# Antibody variants against a Lentilactobacillus HicB-like antitoxin

The target is the HicB-like antitoxin of toxin-antitoxin system domain-containing protein from Lentilactobacillus.

Target sequence: MVKENARKLTYPIILHHEEIGYSVEIPDIDGAWTRGITKEEALNKAKNIIGTALIDQSKCPKPTPLKDIILSSNNGDAKTTVTVDMDYYQQLMSGKATRRKNA

Starting antibody Fv, with heavy (HC) and light (LC) chains each numbered sequentially: VH: QVQLVQSGAEVKKPGSSVKVSCKASGYTFRDFDIEWVRQAPGQGLEWMGIISISSDETDYNQRFKGRVTITADESTSTAYMELSSLRSEDTAVYYCARENGGLGGAFDLWGQGTLVTVSS VL: DIVMTQTPLSLSVTPGQPASISCRSSQSLVLSKGKNALHWYLQKPGQSPQLLIYEVSNRFSGVPDRFSGSGSGTDFTLKISRVEAEDVGVYYCMQTRKIRNTFGQGTKLEIK

Here is the predicted structure of the unmutated complex.
């Protein structure tokens, strides 16, 4: 193949709709948790946590299958997956280290 | 040298406004929310509001009833907090802090504080 | 808003002795998988607050192991196994369960 697969990692998350804003739990990243005023913001922060936590890892946590995630509340919490483009995070880290990043 | 550096102390008259700046360095500014907290003399910490740098979304403590406005400028890595219609009870040290989602939303980095004195 | 209540509000401790600070929330701070959105800060005299413990029991970088945290739900405790002079200051718990964060009133620790 001329182009190899971009290294993409997919992890389950638990999305909580809050009175104000949203929170996201990431069970497989040591139960990491984040929040945002909007759903998109909270999900994007979750991807950033995954990307930055795993960029330097030679082995990554095995994703918990979505069916094995048990929601402990029936208040409208949801479960889904997020997919993180690790090549994007690699490129970001390289760009952040260059002189262009300081301009 | 990861840090938040705030603007200097201010003395203001009642009824005026103050705008405190908070300049971030040593980290990627848009990756973290900035929170504002104040502390009146001899008193505890009071949360004022939050800005998401990446989306410009804000939320505020209702106690301030629209007197507080939080903004950010990504090009200078600087957040701002403006408090309007100042009263003597607004005399306090004002802090900015970085929220770290990887630490459960804990504030892992604080500015040095800005004393705002409101006196006639 | 979630109300955070600390006890005691003031504490005087002989160096080398333990100290314990309680923090109670008006609503559960539980997240999934046993995580709780409760953090502890120390504000030393004349300084900005500094993070001590995040998510109940995790010591922040550089925090001595004489500091420990415990609790869940609505009841949380910060313990100092052997108080030292550099531990003087005001201790705050803070919740991040909701976007609108709230702090406890603070517990002033003094050496005597």
């Amino acid at each position: 193949m001329v182009k190899e697969n971009a290294r993409k990692l997919t992890y389950p998350i638990i999305l909580h709709h809050e009175e104000i804003g949203y929170s996201v739990e990431i069970p497989d990243i040591d139960g990491a948790w984040t929040r945002g005023i909007t759903k998109e913001e909270a999900l994007n922060k979750a991807k950033n946590i995954i990307g930055t936590a795993l960029i330097d890892q030679s082995k990554c946590p095995k994703p918990t299958p979505l069916k094995d995630i048990i929601l402990s509340s029936n208040n409208g919490d949801a479960k889904t997956t997020v997919t993180v483009d690790m090549d994007y995070y690699q490129q970001l880290m390289s760009g952040k280290a260059t002189r262009r990043k300081n301009a | 040298q990861v840090q938040l550096v705030q603007s200097g102390a201010e003395v203001k008259k009642p009824g005026s406004s103050v705008k405190v700046s908070c300049k971030a360095s040593g980290y990627t500014f848009r990756d973290f929310d900035i929170e504002w907290v104040r502390q009146a003399p001899g008193q505890g910490l009071e949360w004022m509001g939050i800005i998401s740098i990446s989306s410009d979304e804000t939320d505020y403590n209702q106690r301030f009833k629209g007197r507080v406005t939080i903004t950010a400028d990504e090009s200078t890595s600087t957040a701002y907090m403006e408090l309007s219609s100042l009263r003597s009870e607004d005399t306090a040290v004002y802090y900015c802090a970085r929220e770290n989602g990887g630490l459960g939303g804990a504030f892992d980095l604080w500015g040095q504080g800005t004393l705002v004195t409101v006196s006639s | 808003d979630i109300v955070m209540t600390q006890t005691p509000l003031s504490l005087s401790v002989t160096p080398g002795q333990p100290a314990s600070i309680s923090c109670r929330s008006s609503q559960s701070l539980v997240l999934s998988k046993g995580k709780n959105a409760l953090h502890w800060y120390l504000q030393k005299p004349g300084q900005s607050p500094q993070l001590l413990i995040y998510e109940v029991s995790n010591r922040f970088s550089g925090v001595p192991d004489r500091f420990s945290g415990s609790g869940s739900g609505t009841d949380f405790t910060l313990k100092i196994s052997r108080v030292e002079a550099e531990d003087v200051g005001v201790y705050y718990c803070m919740q991040t369960r909701k976007i609108r964060n709230t702090f406890g009133q603070g517990t002033k620790l003094e050496i005597k």

Structures and outcomes alike are computed rather than measured, with each effect judged by comparing predicted interfaces.

## Design 1: LC K to Q at position 98

Q: What does removing this positive charge do?

A: Glutamine leaves predicted affinity about level. Both residues hydrogen-bond to target R35 through the backbone, which probably makes the side chain secondary in this pose. The start remains the running best.

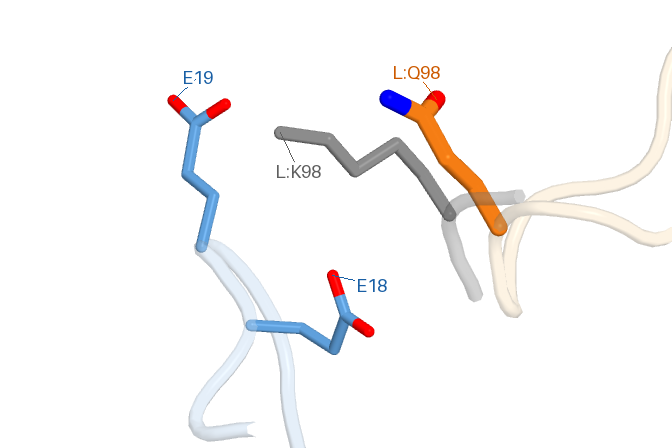
LC K to Q at position 98 near target E18 and E19, with the old side chain gray, the new one orange and target residues blue. Each close-up shows one of several predicted models, with close polar atoms joined by dashes; the discussion ignores those that don't recur across predictions.

## Design 2: HC G to R at position 101

Q: How does arginine fare in CDR-H3?

A: It is expected to hurt. Glycine only grazes target W33, T34 and I49, and with arginine the antibody cannot be placed reliably. Repulsion from nearby target K45 is one possible cause.

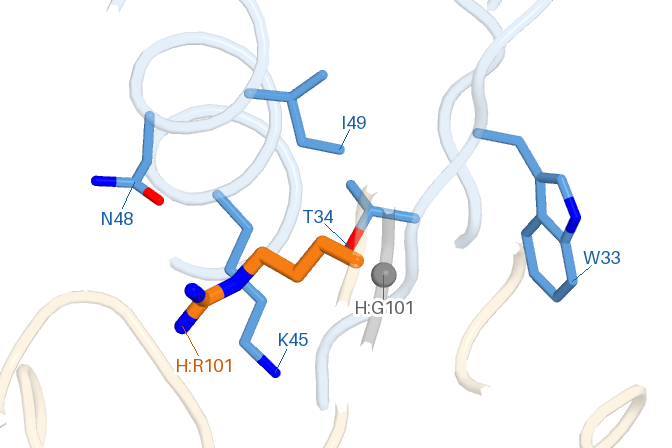
HC G to R at position 101, with target W33, K45, N48 and I49.

## Design 3: LC T to W at position 96 and R to Y at position 100

Q: What follows from two aromatic residues in CDR-L3?

A: Predicted affinity falls sharply. LC T96 originally lies against target R35 and makes a backbone hydrogen bond with it, while LC R100 rests on target I20. The variant has no dependable pose, and neither change can be blamed alone.

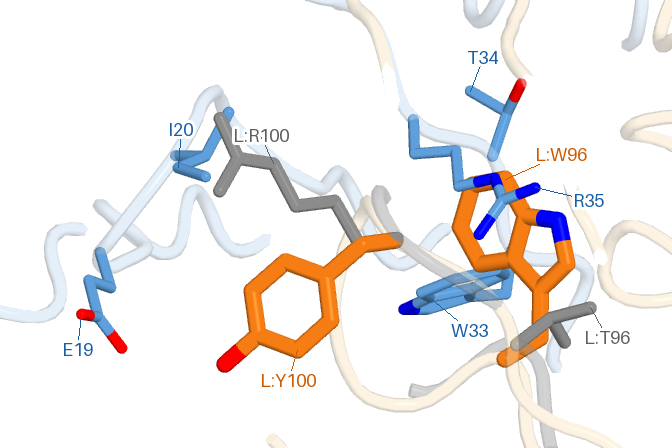
Both changes, at LC positions 96 and 100, laid onto the earlier pose near target I20, W33 and R35.

## Design 4: HC G to M at position 102 and LC I to W at position 99

Q: What do larger hydrophobic residues do in both CDR3 loops?

A: Together they are expected to enhance affinity, and both enter the running best. HC M102 meets target A53, where glycine only brushed target I49. LC W99 keeps isoleucine's contacts with target I20, R35 and G36, adds Y22 and I37, and makes backbone hydrogen bonds with E18 and R35.

The pose shifts: HC S52 gains a hydrogen bond to target K45, while LC T96 loses its bond to target R35. Broader packing may explain the gain, but the credit cannot be divided.

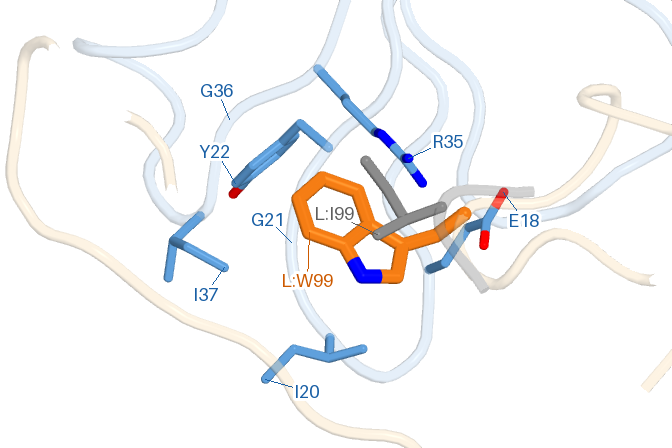
LC I to W at position 99 near target I20, Y22, R35 and I37, with the old binder laid onto the new pose.

## Design 5: HC D to A at position 31

Q: What happens when this CDR-H1 aspartate becomes alanine?

A: The change is computed to be unfavorable. Aspartate forms a salt bridge with target R99, whereas alanine scarcely reaches target T52 and M93. The lost charge pair probably matters, though LC K33 also loses its salt bridge to target D28.

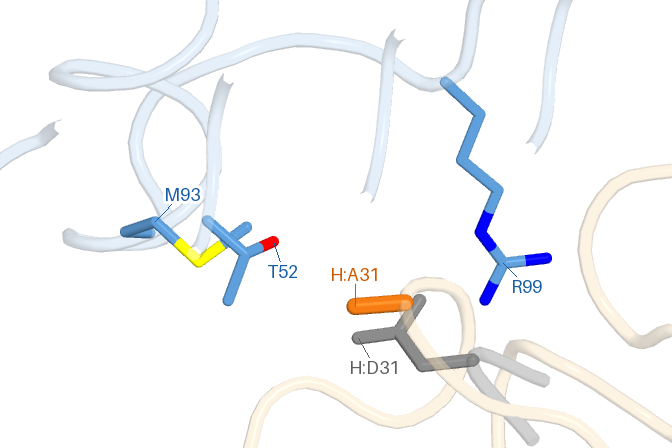
HC D to A at position 31, with target T52, M93 and R99.

## Design 6: HC E to I at position 57

Q: How does isoleucine compare with glutamate in CDR-H2?

A: Predicted affinity hardly moves, so glutamate stays. Both lie against target I37. Isoleucine removes a negative charge close to target E41, but that repulsion apparently costs little.

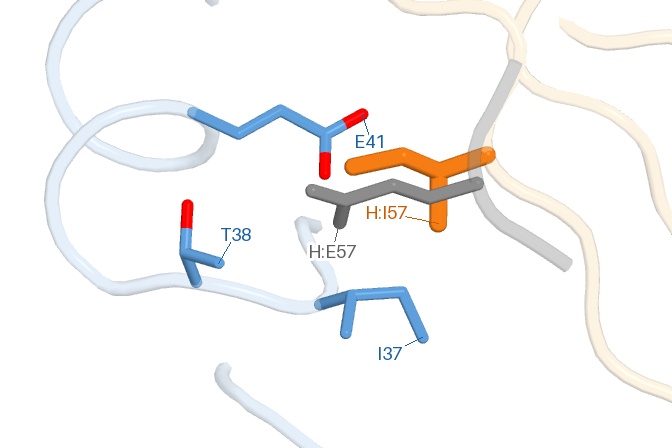
HC E to I at position 57, with target I37, T38 and E41.

## Design 7: LC K to H at position 33

Q: What does histidine do at this CDR-L1 site?

A: It is expected to reduce affinity greatly. Lysine touches target P27, forms a salt bridge with D28 and hydrogen-bonds to T64. Shorter and mostly neutral, histidine probably cannot do the same, though its pose is too uncertain to tell.

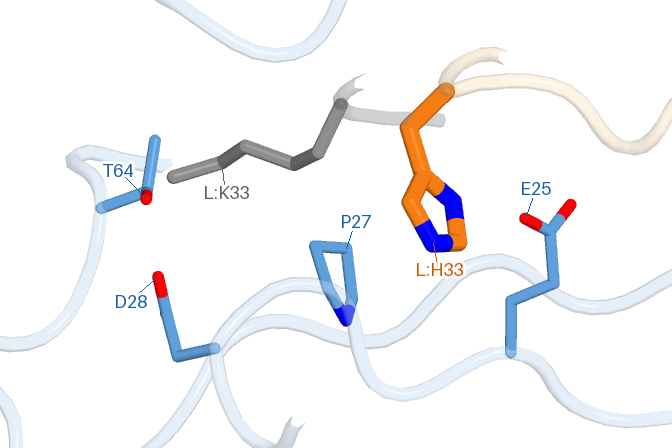
LC K to H at position 33, with target P27, D28 and T64.

## Design 8: LC K to N at position 98

Q: How does asparagine fare here?

A: Predicted affinity falls steeply. In the running best, LC K98 now leans on target E18, while asparagine only skims E18 and R35. Glutamine was tolerated in the starting pose, so side-chain reach, the shifted pose or both may account for the difference.

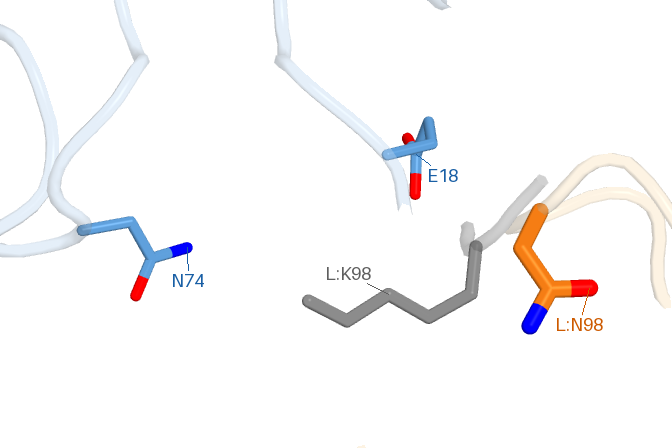
LC K to N at position 98, with target E18 and N74.

## Design 9: HC D to W at position 31

Q: What if tryptophan replaces this aspartate?

A: It is expected to hurt. The ring contacts target N48, T52, Y89 and L92, but the salt bridge to target R99 disappears, as does HC R30's contact with that residue. Since alanine also loses ground, charge seems to matter more here than bulk.

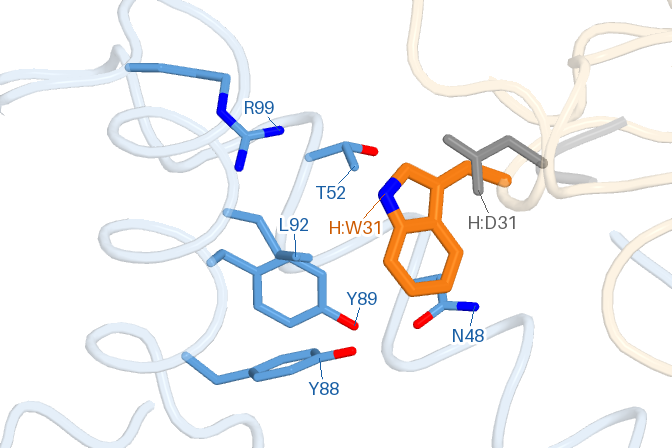
HC D to W at position 31, with target N48, T52, Y89, L92 and R99.

## Design 10: HC G to Y at position 101

Q: How does tyrosine fare in place of this glycine?

A: Predicted affinity rises greatly, and HC Y101 joins the running best. Glycine's backbone hydrogen bond with target W33 gives way to packing against the target helix at K45, N48 and I49, plus a hydrogen bond to N48. A neutral ring with a polar tip plausibly suits this surface better than charged arginine.

The pose shifts too, bringing HC I50 onto target I37 and taking HC M102 off target A53.

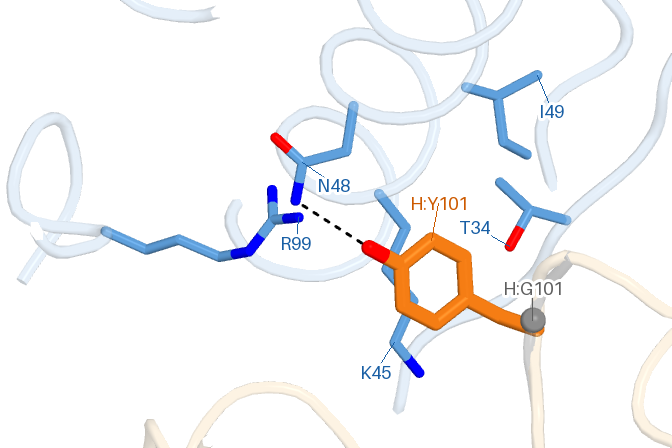
HC G to Y at position 101 near target K45, N48 and I49, with the old binder laid onto the new pose.

## Design 11: HC S to M at position 55

Q: What does methionine do at this CDR-H2 site?

A: It is computed to be strongly unfavorable. Serine sits against target E41 and hydrogen-bonds to it. Methionine lacks the hydroxyl for that bond, a possible explanation that cannot be checked because no reliable pose emerges.

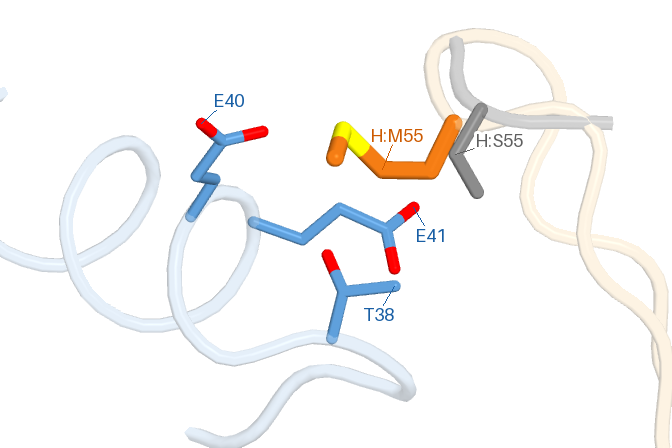
HC S to M at position 55, laid onto the earlier pose near target T38, E40 and E41.

## Design 12: HC M to Y at position 102

Q: What does a second, adjacent tyrosine do?

A: It is computed to be about neutral, so methionine stays. Both cover target N48, I49 and T52. Tyrosine adds hydrogen bonds to target T52 and R99, perhaps offset by HC S54 losing its bond to target E41.

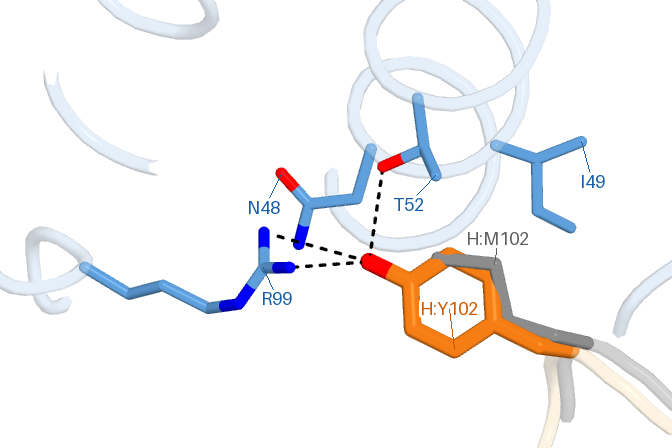
HC M to Y at position 102, with target N48, I49, T52 and R99.

## Design 13: LC R to Y at position 97

Q: How does tyrosine compare with this CDR-L3 arginine?

A: It is expected to hurt badly. Arginine forms a salt bridge with target E18, whereas tyrosine merely brushes target W33. LC K98 takes over the pairing with target E18, apparently without compensating, and LC T96 loses its packing against target R35.

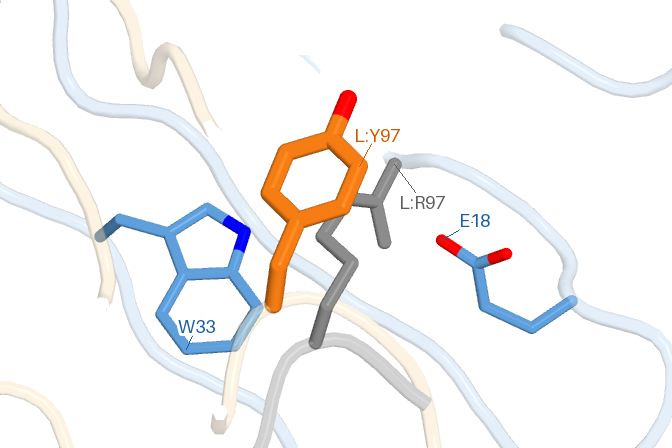
LC R to Y at position 97, with target E18 and W33.

## Design 14: LC L to V at position 31

Q: What does a shorter hydrophobic side chain do in CDR-L1?

A: Valine is expected to help and enters the running best. Both residues rest on target W33, so that contact does not explain the gain. The loop may settle differently: LC S32 gains contact with target G31, while LC K33 loses it, along with a hydrogen bond to target P27.

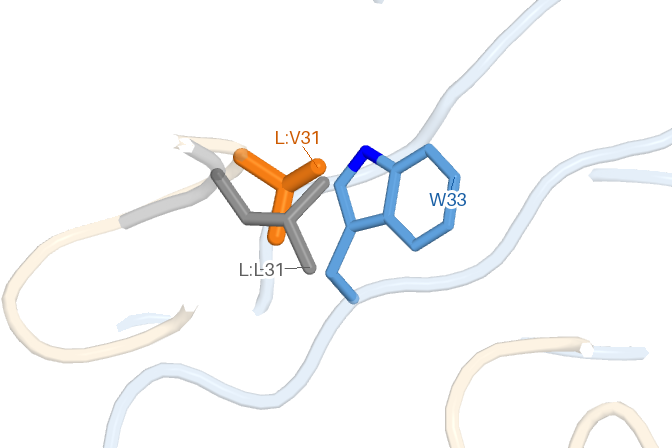
LC L to V at position 31, with target W33.

## Design 15: HC S to M at position 55 and LC W to I at position 99

Q: What does this pairing of methionine and isoleucine do?

A: Predicted affinity stays about the same, and neither change is kept. HC M55 lies against target E40 and E41. LC I99 retains target I20 and R35 but gives up G36 and I37, so the effects could cancel. Unlike in design 11, the replaced serine has no hydrogen bond to target E41, which may explain the tolerance.

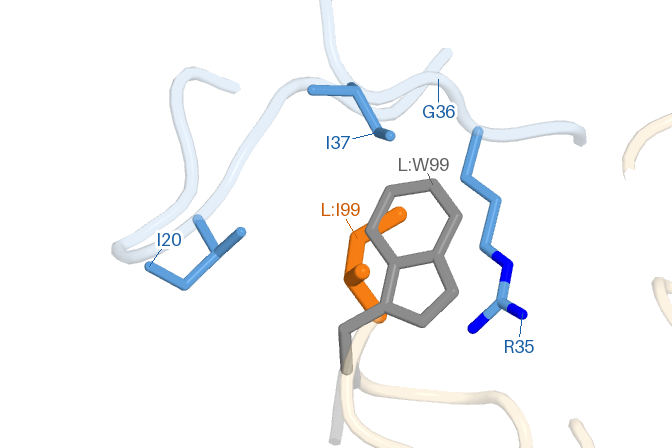
LC W to I at position 99, with target I20, R35, G36 and I37.

## Design 16: HC S to M at position 55 and G to A at position 105

Q: What if that methionine comes with an alanine in CDR-H3?

A: The pair is expected to make little difference and is not carried forward. HC M55 contacts target T38, E40 and E41, where serine made only glancing contact. HC A105 reaches target R35, whereas glycine had no steady partner. Extra contact evidently need not raise predicted affinity.

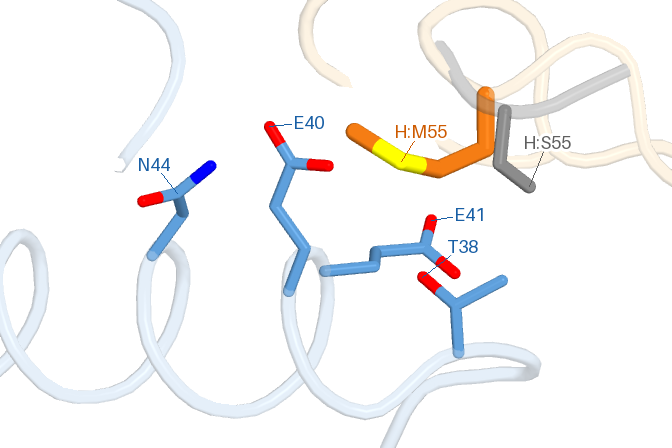
HC S to M at position 55, with target T38, E40, E41 and N44.

## The overall best

Design 14 ranks best, with predicted affinity far above the start and a confidently modelled interface. It carries HC Y101, HC M102, LC V31 and LC W99.

Final sequence: VH: QVQLVQSGAEVKKPGSSVKVSCKASGYTFRDFDIEWVRQAPGQGLEWMGIISISSDETDYNQRFKGRVTITADESTSTAYMELSSLRSEDTAVYYCARENYMLGGAFDLWGQGTLVTVSS VL: DIVMTQTPLSLSVTPGQPASISCRSSQSLVVSKGKNALHWYLQKPGQSPQLLIYEVSNRFSGVPDRFSGSGSGTDFTLKISRVEAEDVGVYYCMQTRKWRNTFGQGTKLEIK

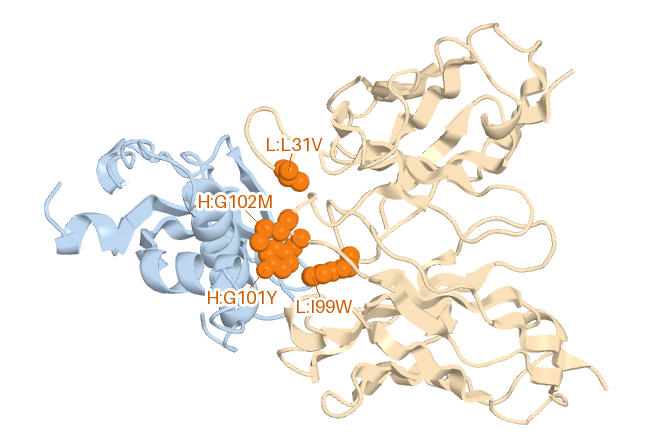
The whole final complex, with the target pale blue, the binder pale orange and side chains that differ from the start as orange spheres.

## What this target wants

The predictions favor large, uncharged side chains against the target helix from K45 to T52: tyrosine at HC 101, and methionine or tyrosine at HC 102. Target W33 favors valine over leucine at LC 31. Tryptophan at LC 99 covers target I20 and R35 to I37, although its separate benefit is unproven.

They also favor matched charges, especially HC D31 with target R99 and LC R97 with target E18. In the final model, HC E35 and E99 pair with target R35, HC D33 with target K45, and LC K35 with target D30, though no design varies these.

The predictions argue against removing the charge at HC 31 or LC 97, and against arginine at HC 101, histidine at LC 33, asparagine at LC 98 and paired aromatics at LC 96 and 100. Serine at HC 55 seems worth keeping when it hydrogen-bonds to target E41.